# Side-chain swaps in a nanobody against a Bacteroidota hydrolase

An aspartate juts from a helix of the target, an AB hydrolase-1 domain-containing protein from Bacteroidota, placing a negative charge beside a largely nonpolar patch. All structures and binding changes described here came from computation, with nothing measured.

Target sequence: MKNLLITIAMSVLAYTSFASTTKSNKKMETIILVHGAWADVSSWDAVVPLLKAQGHEVIAINLTGHGKDQTPFAKITFQTYVDQVKAAIGSRNNVILVGHSFAGLIISQVAEEIPSQIKKLVYLAAALPIDGDSLLGLAGQDSNSHISGSLTVDKEHGAAIIAKEGVADILAADAPQQVQEYLAANIKPEPLAPLAEKVHLTEKNFGSVKKVYIYTINDHTISYIAQQRMVKAGKVEKVYTLQSSHTPFISMPDKLSDIIIAESK

Starting nanobody: EVQLVESGGGLVQTGDSLRLSCAASGSGGVIYFRAWFRQAPGKQRELVARVLLGSSEKYADFAKVRFTISRDTAKQTVYLQMSSLRPEDTAVYYCAVFEGLELYWGQGTQVTVSS

Co-folded model of the target and the binder:
Amino acid sequence: MKNLLITIAMSVLAYTSFASTTKSNKKMETIILVHGAWADVSSWDAVVPLLKAQGHEVIAINLTGHGKDQTPFAKITFQTYVDQVKAAIGSRNNVILVGHSFAGLIISQVAEEIPSQIKKLVYLAAALPIDGDSLLGLAGQDSNSHISGSLTVDKEHGAAIIAKEGVADILAADAPQQVQEYLAANIKPEPLAPLAEKVHLTEKNFGSVKKVYIYTINDHTISYIAQQRMVKAGKVEKVYTLQSSHTPFISMPDKLSDIIIAESK
Amino acid sequence: EVQLVESGGGLVQTGDSLRLSCAASGSGGVIYFRAWFRQAPGKQRELVARVLLGSSEKYADFAKVRFTISRDTAKQTVYLQMSSLRPEDTAVYYCAVFEGLELYWGQGTQVTVSS
């Protein structure tokens, strides 16, 4: 797979780069975007250009085994994702690390392993863990989620599958109907093993990194009550609220981008 | 792979109107971000207007009053209606979409506004 990150930075945002050169020498932090389960990097297609227009370097991750990546699920562990994000960060500092849904666990473990490189964690409708949590463990505590009615676990192939009929309600309830239909038609199995793996977090490392949570009030994947419970347990003080489903990067990308930009200073 | 076909450019007089069109094809997914840029001789390419799926529009300051971006999602087409054209609007106008981490550009359409 080609490295597309450099190409995107050069092409879309000539206006923003030109304006930054003529107006100020502001330091713009690098923003890393990590999609959740059953998704891929295209989740960020409306958001990336908006962040780049503000002069940010933006690296949107396509997790292994997702989108066009054909890596067999048997080769994929939770650490596979953590290492992928760390590699994308490289030697950068002051990184803004944004995780959607399941990716809340991924960015938390990244922050545990390289805390000095992370300026801020942004949890978007995300699993916000404490030490020892896994996605499946947190999901099991969420009786208001709609996901269980459409979820099938295929242990033989190591996959978690959402039935197509449930996709619009569960993942994209406030998206335009055309997008709901597209997502339902194209949803793919999720690698199962990483969903069951536990994070290992400490107060010294993960606990020392600043955190912001973005609530999605009408979320049928991770209920608002479950989000509030995780925020209380994680003692995250700074919160934002969106009147959205699980996927505000589809339904209100302007509002979402404004929050991310505000927190990236 | 997304391909973009622009049309509607040409030579016009100061004060005229012009409508640019850009049709997208070959997308494997939903196109959320569509934009028009322009590049005048000796200048860098600059944003004119962009539109997000769901009707969020933004304009460069020079375009706010005189230009309107719109879209036909069913036809995968974005438009730029330009009115009250001025000689300083002379440029190559480029359609752009962002899809799957890739920025796709049209070949550009020349707009020339004579005094």
């Amino acid at each position: 797979m080609k490295n597309l990150l450099i190409t995107i930075a050069m092409s879309v945002l000539a206006y923003t780069s030109f304006a930054s050169t003529t107006k100020s020498n502001k330091k713009m932090e690098t923003i890393i975007l990590v999609h959740g389960a059953w998704a891929d990097v295209s989740s960020w297609d409306a958001v990336v250009p908006l962040l780049k227009a503000q002069g940010h370097e933006v690296i949107a991750i396509n997790l292994t085994g997702h989108g066009k990546d054909q890596t067999p699920f048997a080769k994929i562990t939770f650490q596979t994702y953590v290492d992928q994000v760390k590699a994308a960060i490289g030697s950068r500092n002051n990184v803004i690390l944004v995780g959607h849904s399941f990716a809340g666990l991924i960015i938390s473990q990244v922050a545990e392993e390289i805390p000095s490189q992370i300026k801020k964690l942004v949890y978007l409708a995300a699993a916000l863990p404490i030490d020892g949590d896994s996605l499946l463990g947190l999901a099991g505590q969420d009786s208001n989620s709609h996901i269980s009615g459409s979820l099938t676990v295929d242990k033989e192939h190591g996959a978690a599958i959402i039935a197509k009929e449930g996709v619009a309600d569960i993942l994209a309830a406030d998206a335009p109907q055309q997008v709901q239909e597209y997502l339902a038609a194209n949803i793919k199995p999720e690698p199962l093993a990483p969903l069951a793996e536990k994070v290992h977090l400490t107060e010294k490392n993960f606990g020392s990194v600043k955190k912001v949570y973005i609530y999605t009030i009408n979320d049928h994947t991770i209920s608002y009550i479950a989000q509030q419970r995780m925020v209380k347990a994680g003692k995250v003080e700074k919160v934002y609220t969106l009147q959205s489903s699980h996927t505000p990067f589809i339904s209100m990308p302007d509002k979402l981008s404004d929050i991310i930009i505000a927190e990236s200073k | 792979e997304v391909q973009l076909v622009e049309s509607g450019g040409g030579l016009v007089q100061t004060g005229d109107s012009l409508r640019l069109s850009c049709a997208a094809s070959g997308s494997g997914g939903v196109i959320y971000f569509r934009a028009w840029f322009r590049q005048a001789p000796g200048k860098q390419r600059e944003l004119v207007a962009r539109v997000l799926l769901g009707s969020s529009e933004k304009y460069a300051d020079f375009a706010k009053v005189r230009f309107t971006i719109s879209r036909d999602t069913a036809k995968q087409t974005v438009y730029l209606q330009m009115s009250s054209l001025r000689p300083e609007d002379t440029a190559v106008y480029y359609c752009a979409v962002f899809e799957g981490l890739e920025l796709y550009w049209g070949q550009g359409t020349q707009v020339t506004v004579s005094s």

Numbering is sequential along each chain, without an antibody scheme. That aspartate, target D45, accepted a backbone hydrogen bond from binder G100 in CDR3. Nearby, CDR1 lay over target A46, P49, V179, Y182 and I250, while CDR2 met target L50, P253 and D254. Each round changed the parent, the best design so far, and every swap refers to the binder.

## Round 1: K58S + L101M

K58 in CDR2 had no lasting target contact, while L101 in CDR3 rested against target V41. The pair was predicted to bind far worse, and the variant could not be placed reliably. The longer methionine may have fitted poorly, but either swap could have been responsible.

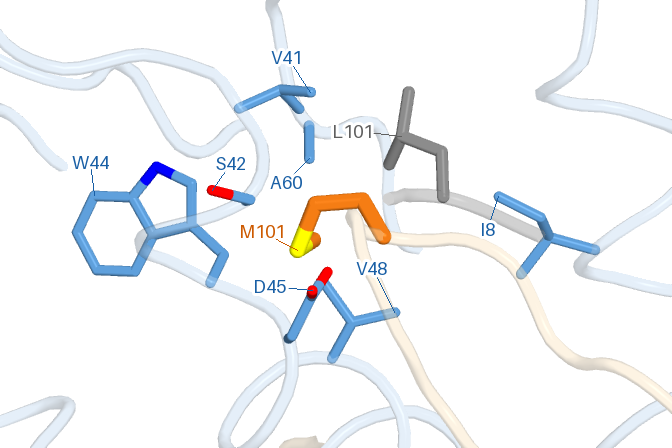
L101M overlaid on the parent's pose near target V41 and D45, with the old side chain gray, the new one orange and target residues blue. Throughout, dashed lines are the polar contacts of just the one model drawn; only those that persist from model to model count as bonds in the text.

## Round 2: R50K

R50 in CDR2 formed a salt bridge with target D254. Lysine was predicted to impair binding severely, leaving no dependable binding mode. Since the positive charge remained, arginine's reach or its broad, flat guanidinium group probably mattered.

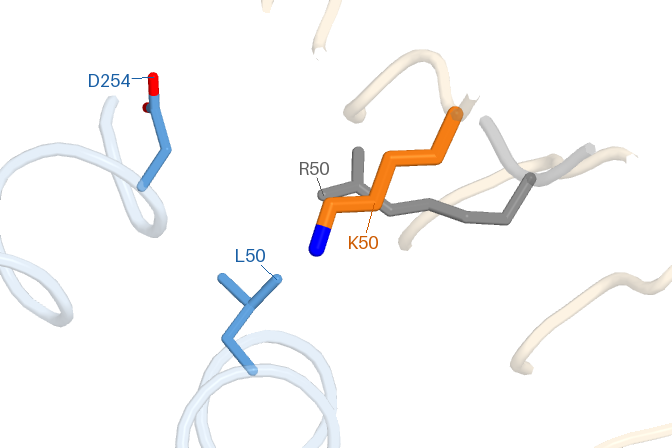
R50K beside target L50 and D254.

## Round 3: L103I

L103 in CDR3 made no persistent contact with the target. The isoleucine variant was predicted to bind worse. It made no such contact either, yet the nanobody shifted. The contacts did not explain the loss, though branching nearer the backbone may have altered the loop.

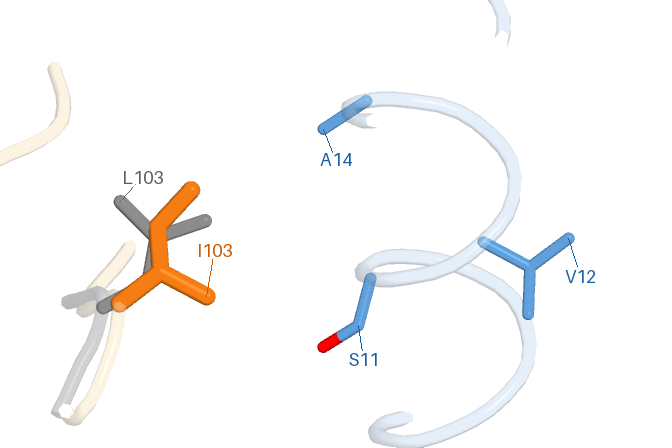
L103I with target S11, V12 and A14.

## Round 4: Y32M

The CDR1 ring of Y32 lay against target A46, V179 and I250. Predicted binding was worse with methionine. M32 kept A46 and I250 but traded V179 for D45, and binder L52 lost target L50. A flexible chain probably filled this nonpolar patch less well than a broad ring.

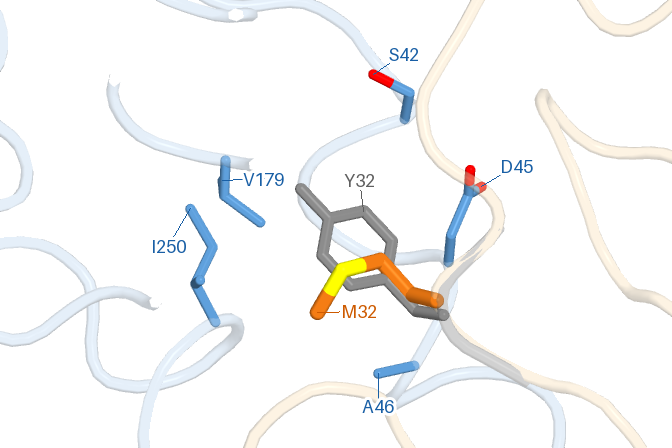
Y32M among target D45, A46, V179 and I250.

## Round 5: L52M + L53R

In CDR2, L52 sat against target L50 and P253, and L53 grazed target V179. Together the swaps were predicted to bind much worse, with no trustworthy placement. A charge near V179 or a reshaped side chain at 52 might each have disturbed the nonpolar fit.

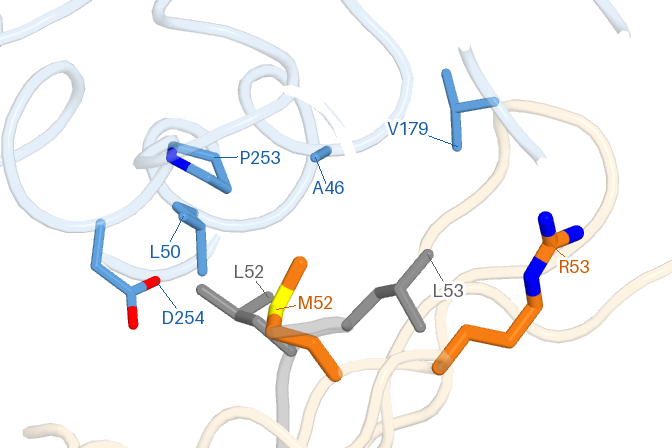
L52M + L53R near target L50, V179 and P253.

## Round 6: G54A

G54 in CDR2 had no regular contact with the target. Alanine was predicted to improve binding, and this variant became the parent. The added methyl group met target S251, plausibly filling a small gap while also making the loop less flexible.

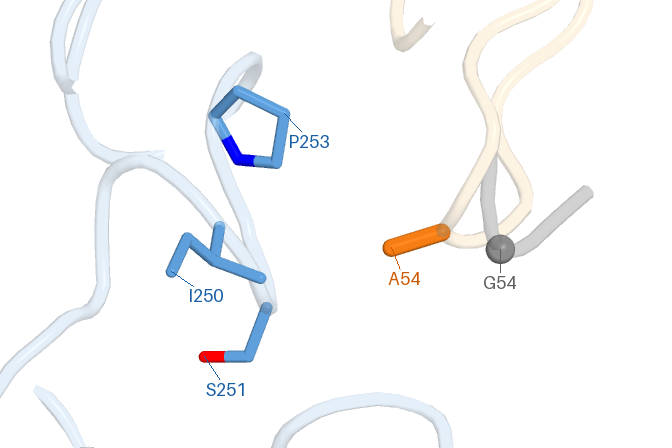
G54A beside target I250, S251 and P253.

## Round 7: F33I + E99R

F33 in CDR1 leaned on target P49, and E99 in CDR3 only brushed target D45. The combination was predicted to bind better, so both swaps were carried forward.

I33 touched target A46 as well as P49, R99 settled against D45, and binder L52 gained contact with target D254. Removing a negative charge beside D45 and fitting the helix more closely were both plausible benefits, but neither was tested alone.

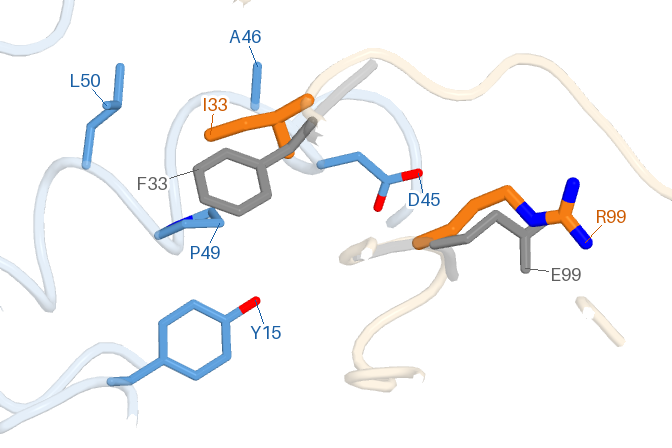
F33I + E99R near target D45, A46 and P49.

## Round 8: A54I + S56H

In the parent's CDR2, A54 now touched target P176 and S251, while S56 hydrogen-bonded to target D254. These swaps were predicted to impair binding. I54 additionally reached target I250, but H56 merely skimmed D254. The lost hydrogen bond may have outweighed the added contact, or isoleucine may have been too bulky.

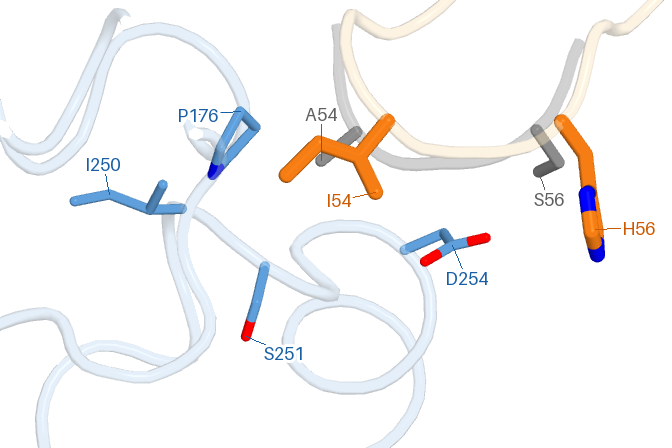
A54I + S56H with target P176, I250, S251 and D254.

## Round 9: Y32H + L52K

Y32 covered target A46, V179 and I250, while L52 met target L50, P253 and D254. Binding was predicted to be far worse, and no convincing complex emerged. Both swaps put more polar groups against largely nonpolar surface, a likely cost despite the nearby D254.

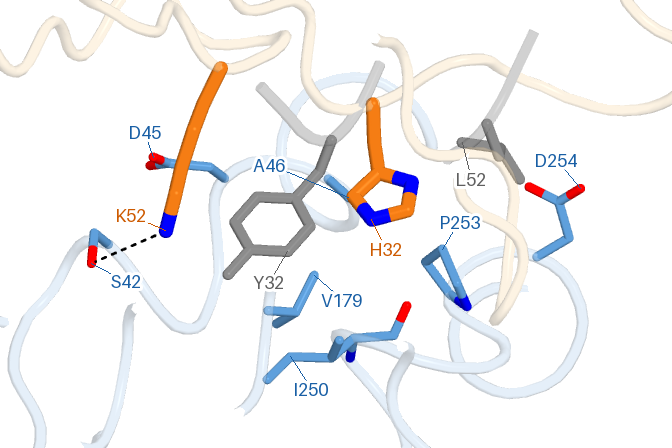
Y32H + L52K near target A46, V179, I250, P253 and D254.

## Round 10: R50H + S55Y

By now binder R50 rested on target L50, and its CDR2 neighbor S55 hydrogen-bonded to target D254. The variant was predicted to bind much worse, its position unresolved. Histidine lacked arginine's reach, echoing round 2, although a bulky tyrosine could also have disrupted the bond to D254.

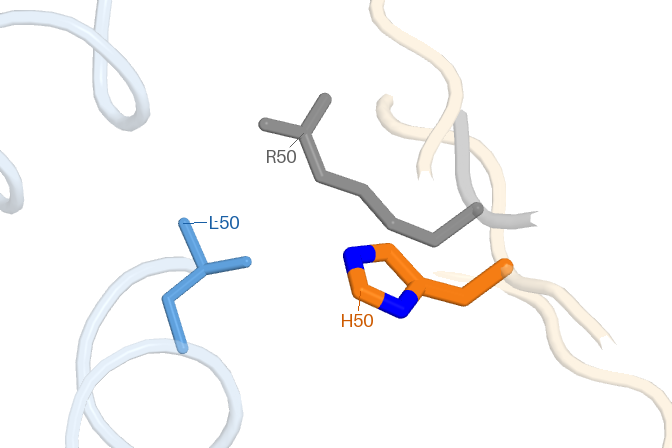
R50H beside target L50.

## Round 11: R99H

R99 lay alongside target D45. With histidine, predicted binding was about the same, and the parent stayed. H99 made only glancing contact with D45, but the backbone of binder L101 gained a hydrogen bond to it, perhaps compensating.

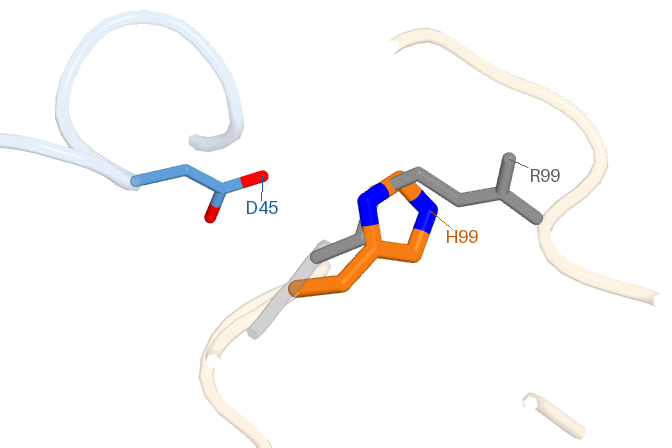
R99H beside target D45.

## Round 12: V30E + L52V

V30 in CDR1 rested on target Y182, and L52 on target L50, P253 and D254. This pair was predicted to impair binding heavily and gave no reliable arrangement. A carboxylate probably suited the aromatic ring poorly, and valine may have fallen short at 52, but their effects could not be separated.

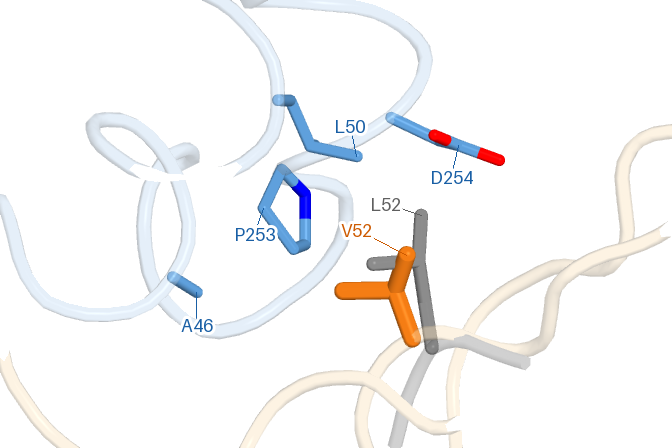
L52V with target A46, L50, P253 and D254.

## Round 13: R99Y

The parent still had R99 against target D45. Tyrosine was predicted to leave binding essentially unchanged and was not kept. Y99 hardly met D45, while binder L101 gained a backbone hydrogen bond to it and a contact with target A60. As with histidine, a full positive charge at 99 appeared dispensable.

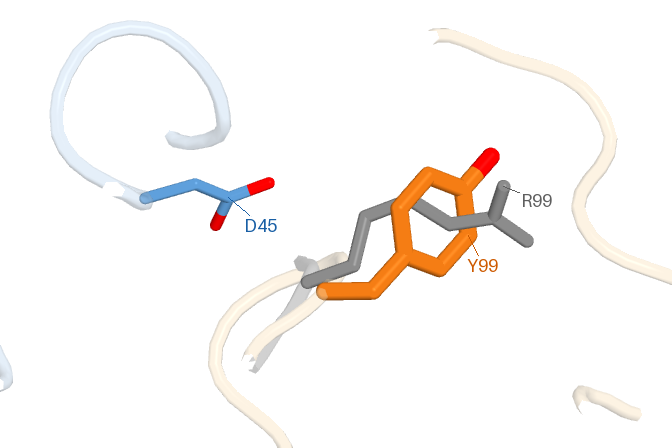
R99Y beside target D45.

## Round 14: G28D + L101A

G28 in CDR1, initially hydrogen-bonded through its backbone to target Y182, now only grazed it, and L101 touched target V41. The two swaps were predicted to improve binding and gave the new parent.

D28 formed a salt bridge with target K68. A101 retained V41 and added a backbone hydrogen bond to target D45. Binder R99 exchanged simple packing for a salt bridge to D45 and a hydrogen bond to target S42. The new charge pair could have helped, as could a smaller side chain letting CDR3 settle closer.

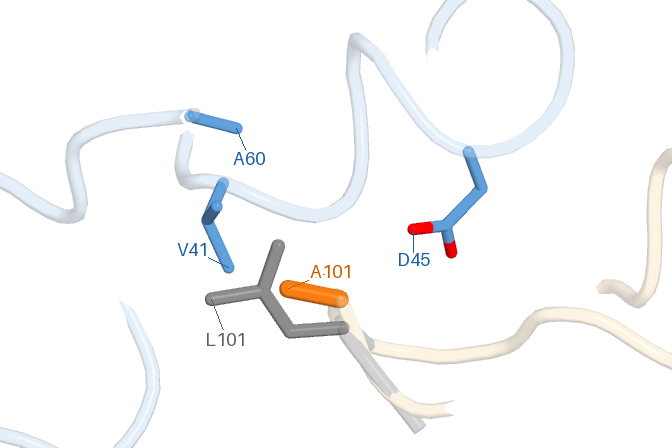
L101A with target V41, D45 and A60.

## Round 15: V30L + L52F

V30 touched target Y182, and L52 now lay against target P253 and D254. The larger pair was predicted to bind worse.

L30 added target Q178 and V179, F52 added target A46 and L50, and binder L53 reached V179. However, binder Y32 lost A46, A54 lost target S251, and S55 lost its hydrogen bond to D254. The extra bulk seemed to gain contacts by displacing its neighbors.

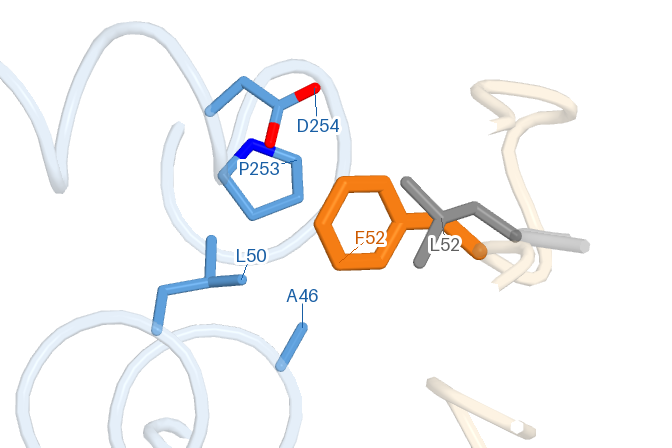
L52F among target A46, L50, P253 and D254.

## Round 16: L52F + L103E

L52 again started against target P253 and D254, while L103 had no sustained target contact. Predicted binding was far worse.

F52 added target L50, E103 found no steady partner, and the nanobody shifted. Binder Y32, R99 and G100 made new contacts with target D45, but binder F98 lost D45 and target V48, and R99 lost its bond to target S42. Round 3 had also shown a shift, suggesting that L103 helped position CDR3, although F52 may have contributed.

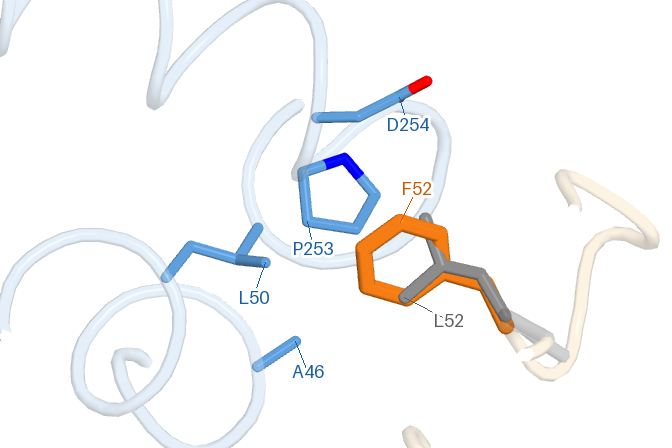
L52F near target L50, P253 and D254, with the parent overlaid on the variant's pose.

## The final design: G28D + F33I + G54A + E99R + L101A

The round 14 design was the best overall. It was predicted to bind far better than the starting nanobody, with a confidently modelled interface.

Final nanobody: EVQLVESGGGLVQTGDSLRLSCAASGSDGVIYIRAWFRQAPGKQRELVARVLLASSEKYADFAKVRFTISRDTAKQTVYLQMSSLRPEDTAVYYCAVFRGAELYWGQGTQVTVSS

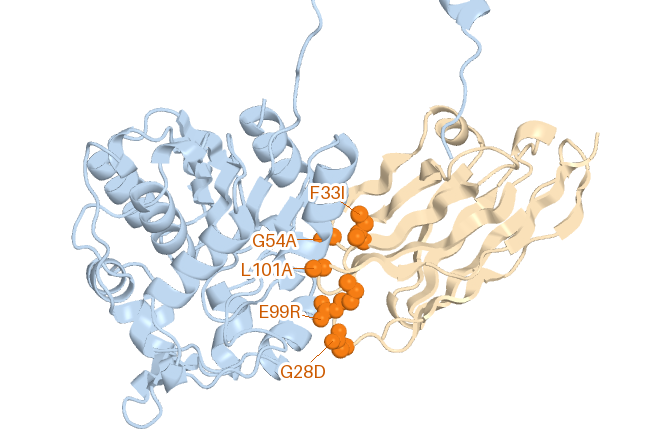
The final complex, with the target pale blue, the binder pale orange and side chains that differ from the start as orange spheres.

## What this target wants

The predictions favored a nonpolar center flanked by polar contacts. In the center, the binder's aromatic Y32 covered target A46, V179 and I250, and its aromatic F98, never varied, covered target D45, V48 and P49. Medium aliphatic side chains at binder 30, 33 and 52 met target Y182, A46/P49 and P253, respectively. Arginine was preferred at binder 50, and a small alanine at 54 beside target P176 and S251.

At the edges, the favored design offered target D254 the small hydroxyls of binder S55 and S56, and target K68 an acid at binder 28. Target D45 received backbone hydrogen bonds from the small binder residues G100 and A101. Binder 99 accepted arginine, histidine or tyrosine before round 14. Support for the swaps at 28, 33, 99 and 101 came only from pairs.

The predictions argued against replacing binder R50, Y32 or L103, even though the last lacked steady target contact. Every variant that changed L52 also fared worse, though always with a second swap. Paired results likewise discouraged charges against the nonpolar patch and bulk at binder 54 to 56. Added contacts did not bring better predicted binding when established ones were displaced.